Antibody Fv design against a Candidatus Accumulibacter phage major capsid protein

Target sequence, possibly a single domain of the protein: MSKHLCELQARKTTLVKEARSLTDPAASKKRDLTDEEVSAFDALRTRIDASSVAIGREAALIADENR

Starting Fv, heavy chain (HC) and light chain (LC): VH: EVKLEESGAELVRPGASVTLSCAASGYTFTDYSIHWVKQPPVGGLEWIGTLNTGNGDTAYNQNFKGRATLTADKSSSTAYMELRSLTSEDSAVYYCTRGPRGGGRILSLSSLDYWGQGTSVTVSS VL: DIQMTQSPSSLSASLGGKVTITCQSSQDVGKMVGWYQHKPGKGPRLLIHYASKLGPDIPSRFSGSGSGRDYSFSISNLEPEDTATYYCLQLLLEQATFGAGTKLELK

Here is the predicted structure of the unmutated complex.
Amino acid sequence: MSKHLCELQARKTTLVKEARSLTDPAASKKRDLTDEEVSAFDALRTRIDASSVAIGREAALIADENR
Amino acid sequence: EVKLEESGAELVRPGASVTLSCAASGYTFTDYSIHWVKQPPVGGLEWIGTLNTGNGDTAYNQNFKGRATLTADKSSSTAYMELRSLTSEDSAVYYCTRGPRGGGRILSLSSLDYWGQGTSVTVSS
Amino acid sequence: DIQMTQSPSSLSASLGGKVTITCQSSQDVGKMVGWYQHKPGKGPRLLIHYASKLGPDIPSRFSGSGSGRDYSFSISNLEPEDTATYYCLQLLLEQATFGAGTKLELK
């Protein structure tokens, strides 16, 4: 029931934490991201966006089932 | 010199658990992740999961979630993988390897640069 | 999950020749692709990372390229020691997927 939604939300939280692990050190040292850091961040952003879509779909299905 | 030294071969029965170790030396253990990889006797390499040695966070291949547990002991710079509920399909060589982590000291975010020698696990009925 | 489709599954080539192996990811992986050599009885060896950068102490006859979903790996001036299985790997921090591998034999 909500277990699948919780798993999807936990995965999104992990992806956001990984993205922060790239940007926070650079911001702390007031430097630009390297090319690899930009590429990794952009890939994480894509996966975060896909995760948000999956969460929305599951939440909508749960709402439909509860009618 | 970066070294990852894995524990010795294991012969176990179906249904049992095994814990493999990976002792790291020659670098700051908490600056890198440790990944585990399966080489079955037939077929290709399969990624099992990763451990962020700095904060203990883990992520797993869905095929191993619930059966594999990755841990580390910072004081001994040693990573561990426990694999539970073994079947003959788990007979394989298991590697540990060093990978990147965010916020760590790494030259590449896309590389597993040093590898252990592998631990052979044989599950016999 | 990200899938990595590696081609071909096996190939034979002549000494001194050149081979090319490809990987296609199921989604854009931002050049977060490495290439590995695996010989029986040994751990895998990193050859290429970030799609095109040589690993440490790797000869320049190994090369990689690609972006988005399409990645290539080549070995030129083939030597007998190049007989091995080669893997692409997509790696982004807490996620990784190997291709199925390519077995290379020298004739």
């Amino acid at each position: 029931m909500s277990k699948h939604l919780c798993e999807l939300q936990a995965r999104k939280t992990t992806l956001v934490k990984e993205a922060r692990s790239l940007t926070d050190p650079a911001a702390s040292k007031k430097r630009d991201l390297t090319d690899e850091e930009v590429s990794a961040f952009d890939a994480l952003r894509t996966r975060i966006d896909a995760s948000s879509v999956a969460i929305g779909r599951e939440a909508a299905l749960i709402a439909d089932e509860n009618r | 010199e970066v070294k990852l030294e894995e524990s010795g071969a294991e012969l176990v029965r179906p249904g049992a658990s095994v814990t493999l170790s990976c002792a790291a030396s020659g670098y700051t253990f908490t600056d890198y992740s440790i990944h585990w990889v399966k080489q079955p006797p037939v077929g290709g390499l399969e990624w099992i999961g990763t451990l962020n040695t700095g904060n203990g966070d883990t992520a797993y291949n869905q095929n191993f979630k619930g059966r594999a547990t990755l841990t580390a002991d910072k004081s001994s710079s040693t990573a561990y993988m426990e694999l539970r509920s073994l079947t003959s399909e788990d007979s394989a060589v298991y590697y540990c390897t060093r990978g990147p982590r965010g916020g760590g000291r790494i030259l590449s975010l896309s590389s597993l640069d040093y590898w252990g020698q592998g631990t052979s696990v044989t599950v016999s009925s | 999950d990200i899938q990595m489709t590696q081609s071909p599954s096996s190939l034979s080539a002549s000494l001194g020749g050149k081979v090319t192996i490809t990987c296609q990811s199921s989604q854009d992986v931002g050049k977060m692709v490495g290439w590995y050599q695996h010989k029986p009885g040994k751990g895998p060896r990193l050859l290429i990372h970030y799609a095109s950068k040589l690993g440490p102490d790797i000869p320049s006859r190994f090369s990689g390229s690609g972006s988005g979903r399409d990645y290539s790996f080549s070995i030129s001036n083939l030597e007998p020691e190049d007989t091995a299985t080669y893997y692409c790997l997509q790696l982004l921090l807490e996620q990784a997927t190997f291709g199925a591998g390519t077995k290379l034999e020298l004739k």

The site was a largely helical target surface that mixed charged residues (K17, E18, E36, R47) with nonpolar ones (L22, A40, A43, L44). Binder residues are marked HC or LC and numbered sequentially along each chain, and unmarked residues are the target's. All structures and binding effects were predicted from computer models, not measured.

The first variant, HC L107I with LC G30H, came out far ahead of the start in the prediction. In CDR-L1, the glycine had only grazed S39, whereas histidine lay against S39, D42 and A43. CDR-H3 position 107 stayed marginal to E36, although HC S110 gained hydrogen bonds to that glutamate and LC K53 lost its salt bridge to it. The added histidine surface was a plausible, though not isolated, cause. This became the working design.

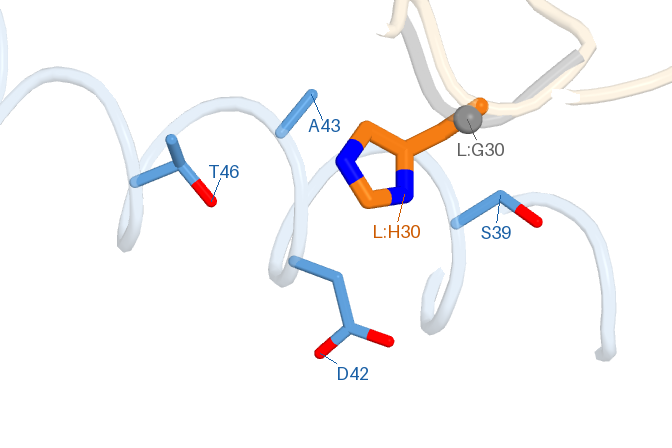
LC G30H beside S39, D42 and A43, with the old side chain gray, the new one orange and target residues blue. Only one of the repeated predictions is pictured each time, with dashes for its possible hydrogen bonds; the text counts only contacts that most of the models share.

HC G103Y with HC S110L, both in CDR-H3, ranked worse. Tyrosine rested on S21 in place of the glycine's backbone hydrogen bond. Leucine, lacking a hydroxyl, lost the serine's bonds to E36, and the HC L109 backbone also let go of E36.

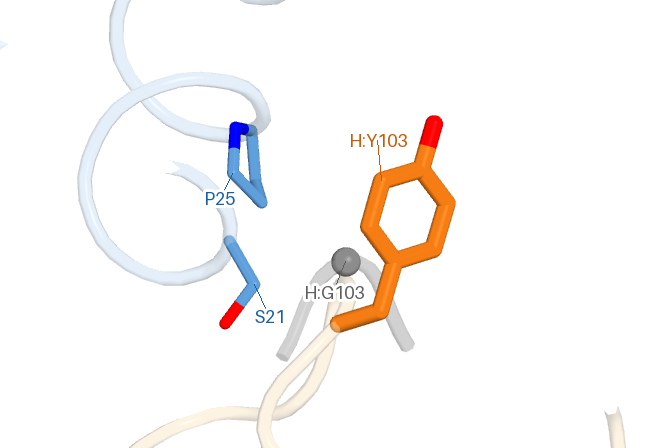
HC G103Y near S21 and P25.

Predicted affinity decreased sharply with HC I107N and LC L93R. No reliable pose emerged. HC I107 had been peripheral, but LC L93 in CDR-L3 had packed on E18 and L22, where a long, charged arginine may have been hard to accommodate.

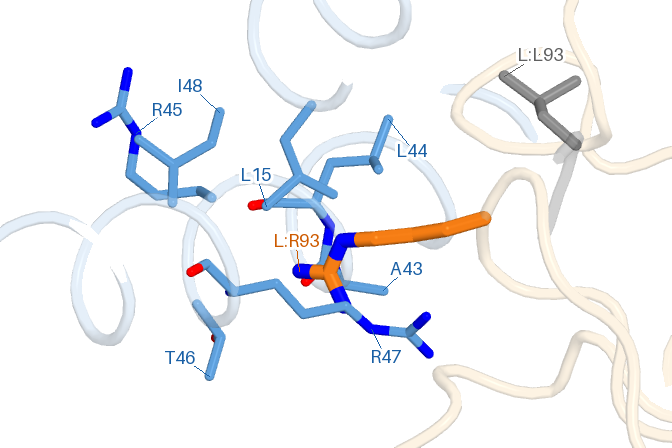
LC L93R overlaid on the earlier pose, near L15, L44 and R47.

HC S108N with HC S110Q was predicted to bind worse. Both CDR-H3 serines had hydrogen-bonded to E36, and neither longer amide kept a steady contact. The pose shifted, bringing the loop backbone to E18 and costing HC L109 its hold on L22 and E36.

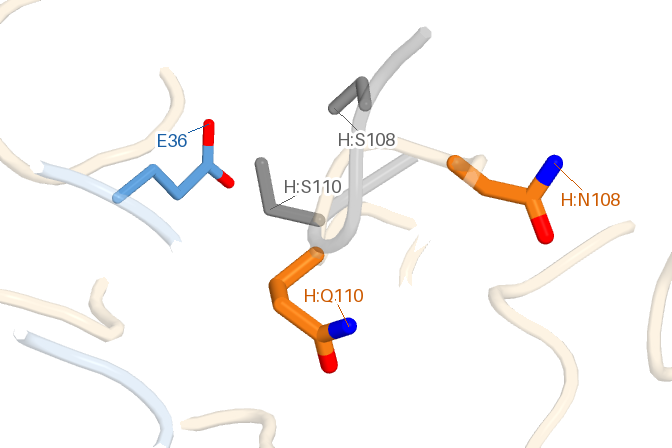
HC S108N and HC S110Q with E36.

HC I107R with LC L93I ranked about the same, so the working design stayed. Arginine only brushed E36, as isoleucine had. LC I93 kept the packing on L22 but not E18, and LC D1 gained a salt bridge to R11.

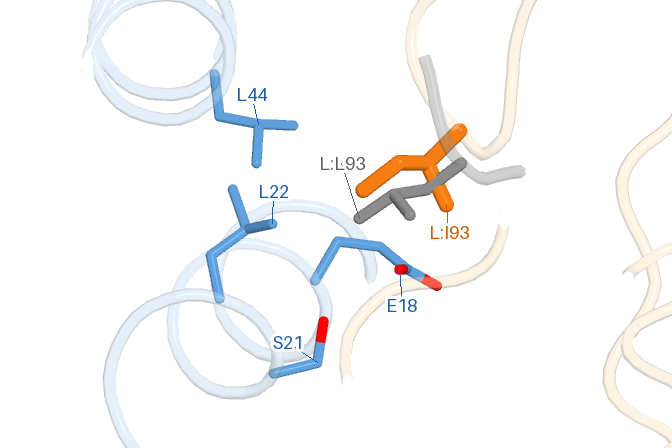
LC L93I near E18, L22 and L44.

HC L109D with LC L92Y fell far behind in the prediction. The model found no convincing placement. HC L109 in CDR-H3 had packed on L22, E36 and E37, so aspartate would put negative charge beside glutamates. LC L92 in CDR-L3 had nestled among A40, A43, L44 and R47, perhaps too tightly for a ring.

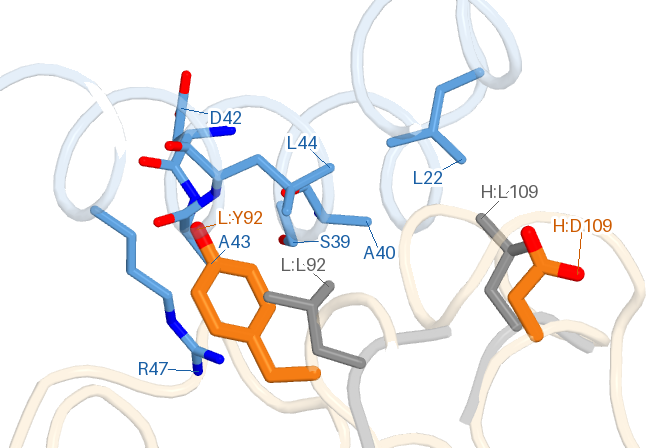
LC L92Y and HC L109D superimposed on the earlier pose, near L22, A40, A43, L44 and R47.

HC G103D with LC L92F ranked far worse. Again the pose was uncertain. A second aromatic at LC 92 faring poorly suggested limited room, but aspartate could equally have disturbed the backbone bond between HC G103 and S21.

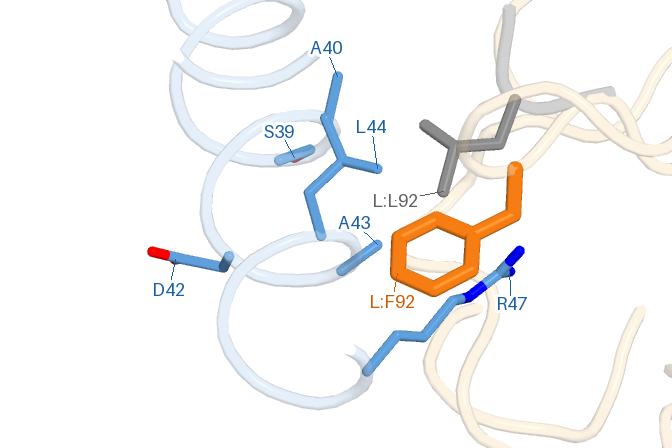
LC L92F placed on the earlier pose, among A40, A43, L44 and R47.

With HC S33F and LC E94S, predicted affinity increased. The CDR-L3 glutamate had sat against the like-charged E18, while serine hydrogen-bonded to it through both backbone and side chain, probably turning repulsion into attraction. The CDR-H1 phenylalanine just reached E18, where serine had made no steady contact. LC K53 regained its salt bridge to E36, and HC L109 left L22. Both mutations entered the working design.

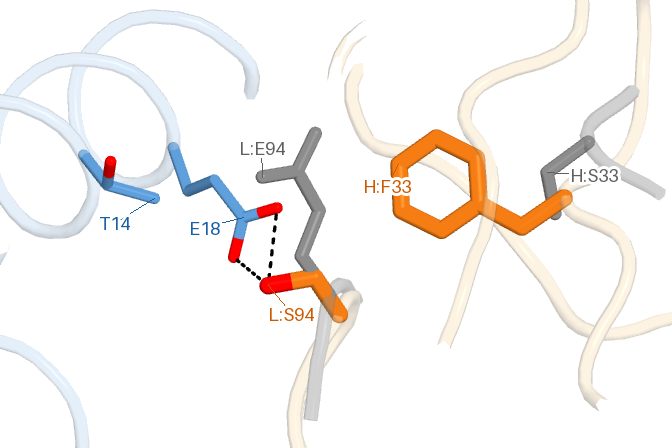
LC E94S and HC S33F near T14 and E18.

HC D57H with LC Y50R was predicted to bind far worse. No dependable pose was obtained. The pair removed the CDR-H2 salt bridge to K17 and a CDR-L2 tyrosine that had packed on E36 and S39 while hydrogen-bonding to S39 and the D35 backbone.

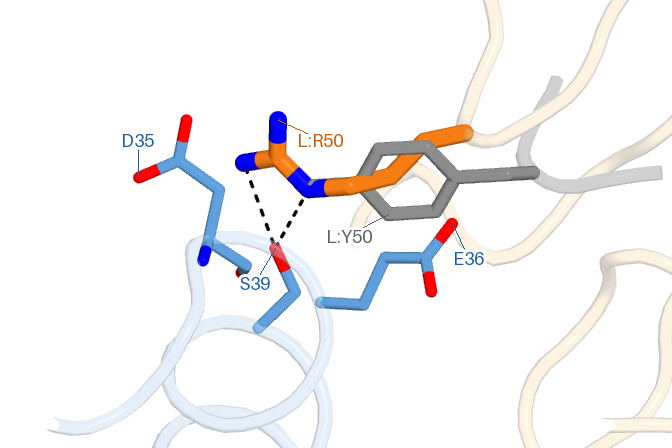
LC Y50R beside D35, E36 and S39.

HC S110T with LC Y50L came out far behind in the prediction. Threonine kept a hydroxyl and the bonds to E36. Leucine packed on D35 and E36 but could not replace the tyrosine's hydrogen bonds, making it the likelier cause. The pose moved, breaking the HC links to K17 and S21.

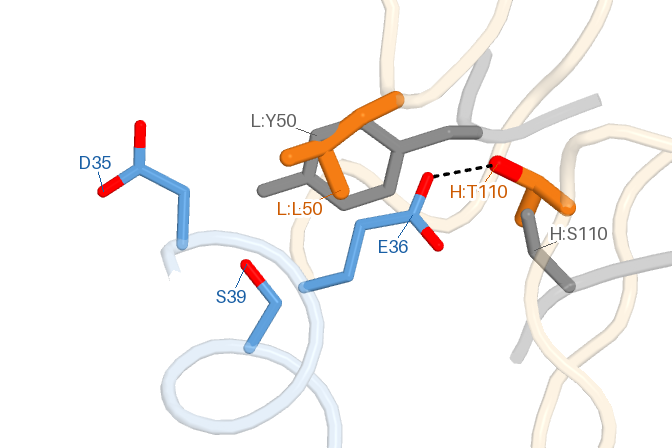
LC Y50L and HC S110T with D35, E36 and S39.

A large decrease in predicted affinity followed LC L93P with LC S94D. Proline kept contact with E18 but lost L22. Aspartate gave up the serine's bonds to E18, instead touching L15 and pairing with R47. That salt bridge apparently did not offset the losses, which included LC L92 on A40 and framework LC I2 on R47.

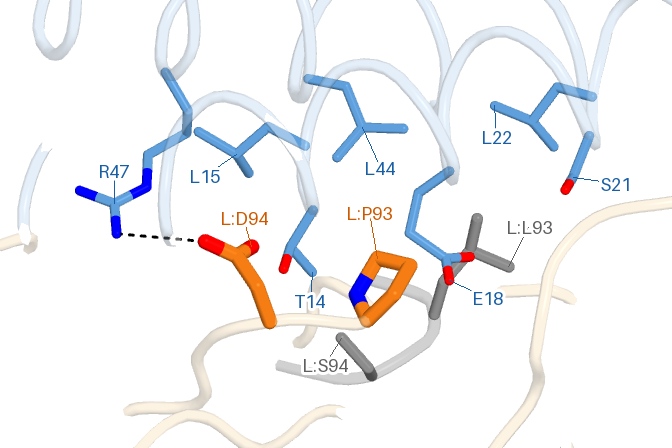
LC L93P and LC S94D near L15, E18, L22 and R47.

HC I107R with LC Y50N ranked far worse. Its pose was unresolved. Because HC R107 had been tolerated in an earlier pairing, suspicion fell on asparagine, which was probably too short to span D35, E36 and S39 as tyrosine did.

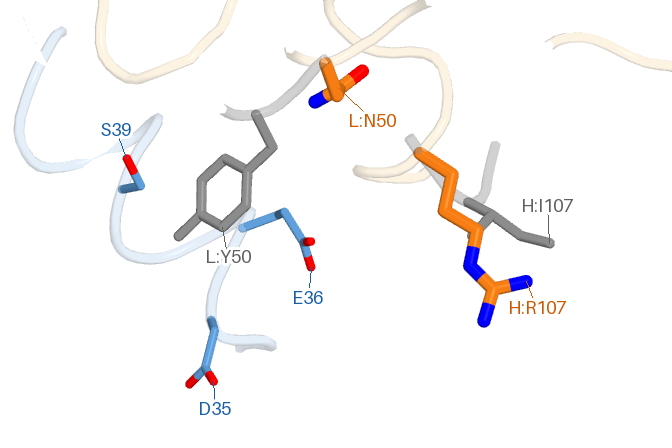
LC Y50N and HC I107R with D35, E36 and S39.

For HC I107E with HC S108D, predicted affinity decreased greatly. No trustworthy pose remained. Both original residues had only skimmed E36 in the working design, but placing acids so near it may have caused repulsion.

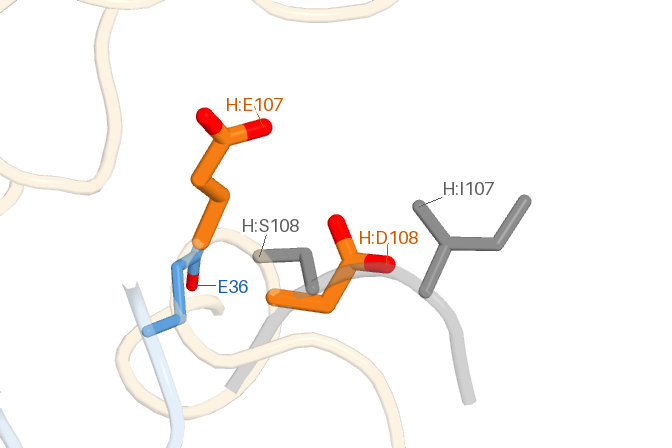
HC I107E and HC S108D laid onto the earlier pose, with E36.

HC G102S with LC M32S was predicted to bind much worse. CDR-H3 position 102 went from grazing S21 and L22 to grazing only S21. In CDR-L1, the short serine lost methionine's packing on S39 and A40. LC H30, Y50 and K53 each lost a polar contact too, suggesting that methionine supported its neighbours.

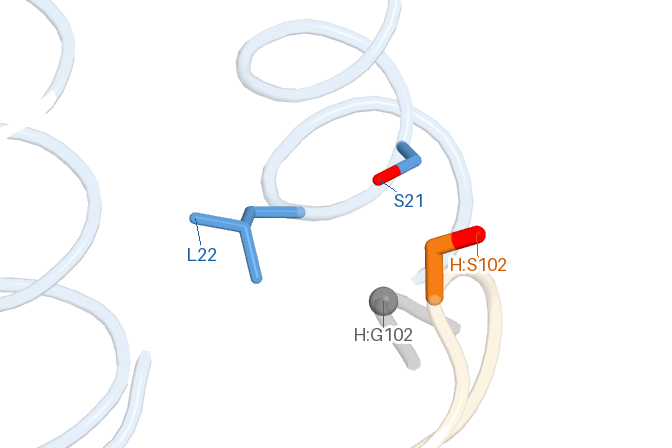
HC G102S near S21 and L22.

LC H30K with LC Y50R landed far behind in the prediction. Lysine kept D42 and A43 but lost S39, and arginine only packed on E36. Neither formed a salt bridge despite the nearby acids, and the HC links to K17 and S21 disappeared.

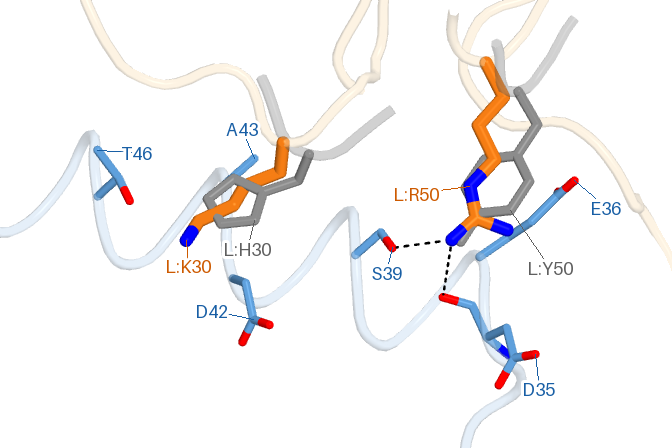
LC H30K and LC Y50R near D35, E36, S39, D42 and A43.

HC S108G with LC Y50V ranked much worse. Glycine traded a faint contact with E36 for one with A40. Valine retained packing on E36 but none of the tyrosine's hydrogen bonds. The pose shifted, and new contacts, including LC K53 with D35, came with losses at K17 and S21.

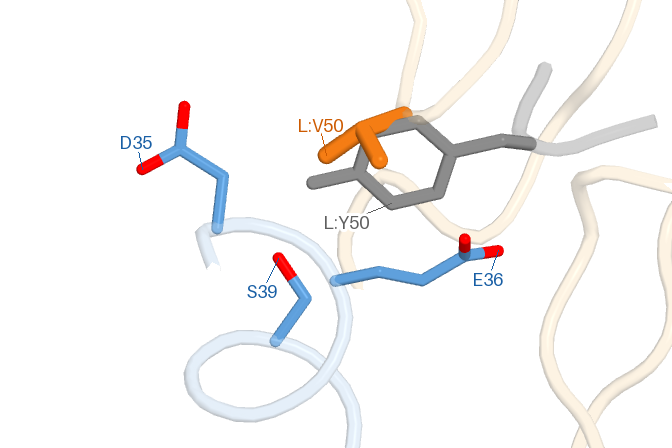
LC Y50V beside D35, E36 and S39.

HC I106P with LC Q95E came out ahead in the prediction. The CDR-L3 glutamine had hardly touched R47, whereas glutamate formed salt bridges to R11 and R47, a likely source of the gain. CDR-H3 position 106 had no steady contact before or after, so contacts did not reveal proline's role. Although LC L93 left L22 and HC S110 lost its backbone bond to E36, this became the working design.

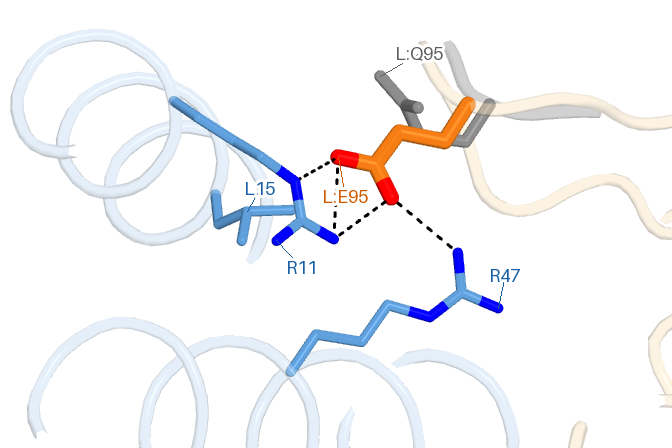
LC Q95E near R11, L15 and R47.

HC N55D with LC S94I was predicted to bind far worse. The complex could not be modelled with confidence. HC N55 in CDR-H2 had made no steady contact, while isoleucine removed the hydroxyl that had bonded to E18, the more evident loss.

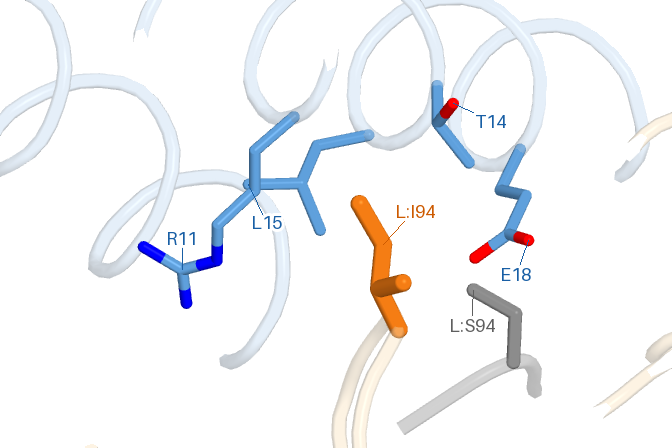
LC S94I overlaid on the earlier pose, near T14, L15 and E18.

The best design carried HC S33F, I106P and L107I with LC G30H, E94S and Q95E. It ranked far better than the start and had a confidently predicted interface.

Final sequences: VH: EVKLEESGAELVRPGASVTLSCAASGYTFTDYFIHWVKQPPVGGLEWIGTLNTGNGDTAYNQNFKGRATLTADKSSSTAYMELRSLTSEDSAVYYCTRGPRGGGRPISLSSLDYWGQGTSVTVSS VL: DIQMTQSPSSLSASLGGKVTITCQSSQDVHKMVGWYQHKPGKGPRLLIHYASKLGPDIPSRFSGSGSGRDYSFSISNLEPEDTATYYCLQLLLSEATFGAGTKLELK

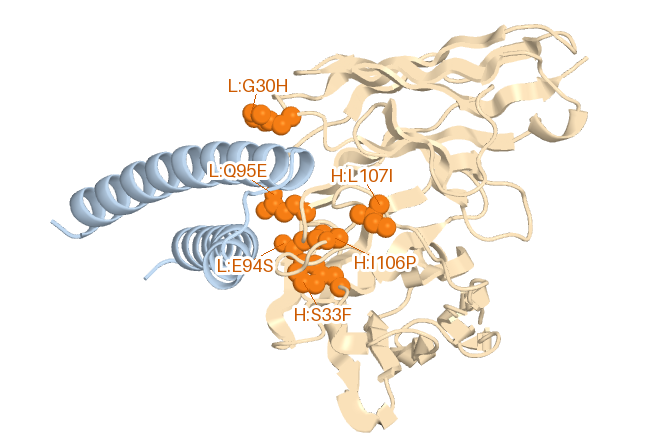
The final complex, with the target pale blue, the binder pale orange and side chains changed from the start as orange spheres.

Mutations came in pairs, so single-position preferences were inferences. Around D35 to A43, the predictions favored tyrosine at LC 50 for combined packing and hydrogen bonding, with histidine at LC 30 and methionine at LC 32 covering the helix. They favored aliphatic side chains at LC 92, LC 93 and HC 109, a small hydroxyl at LC 94 for E18 and at HC 110 for E36, and glycine at HC 103 against S21. Acids suited HC 57 opposite K17 and LC 95 between R11 and R47, while LC K53 complemented E36. The predictions argued against replacing LC Y50, putting rings at LC 92, or placing acids beside E18 or E36.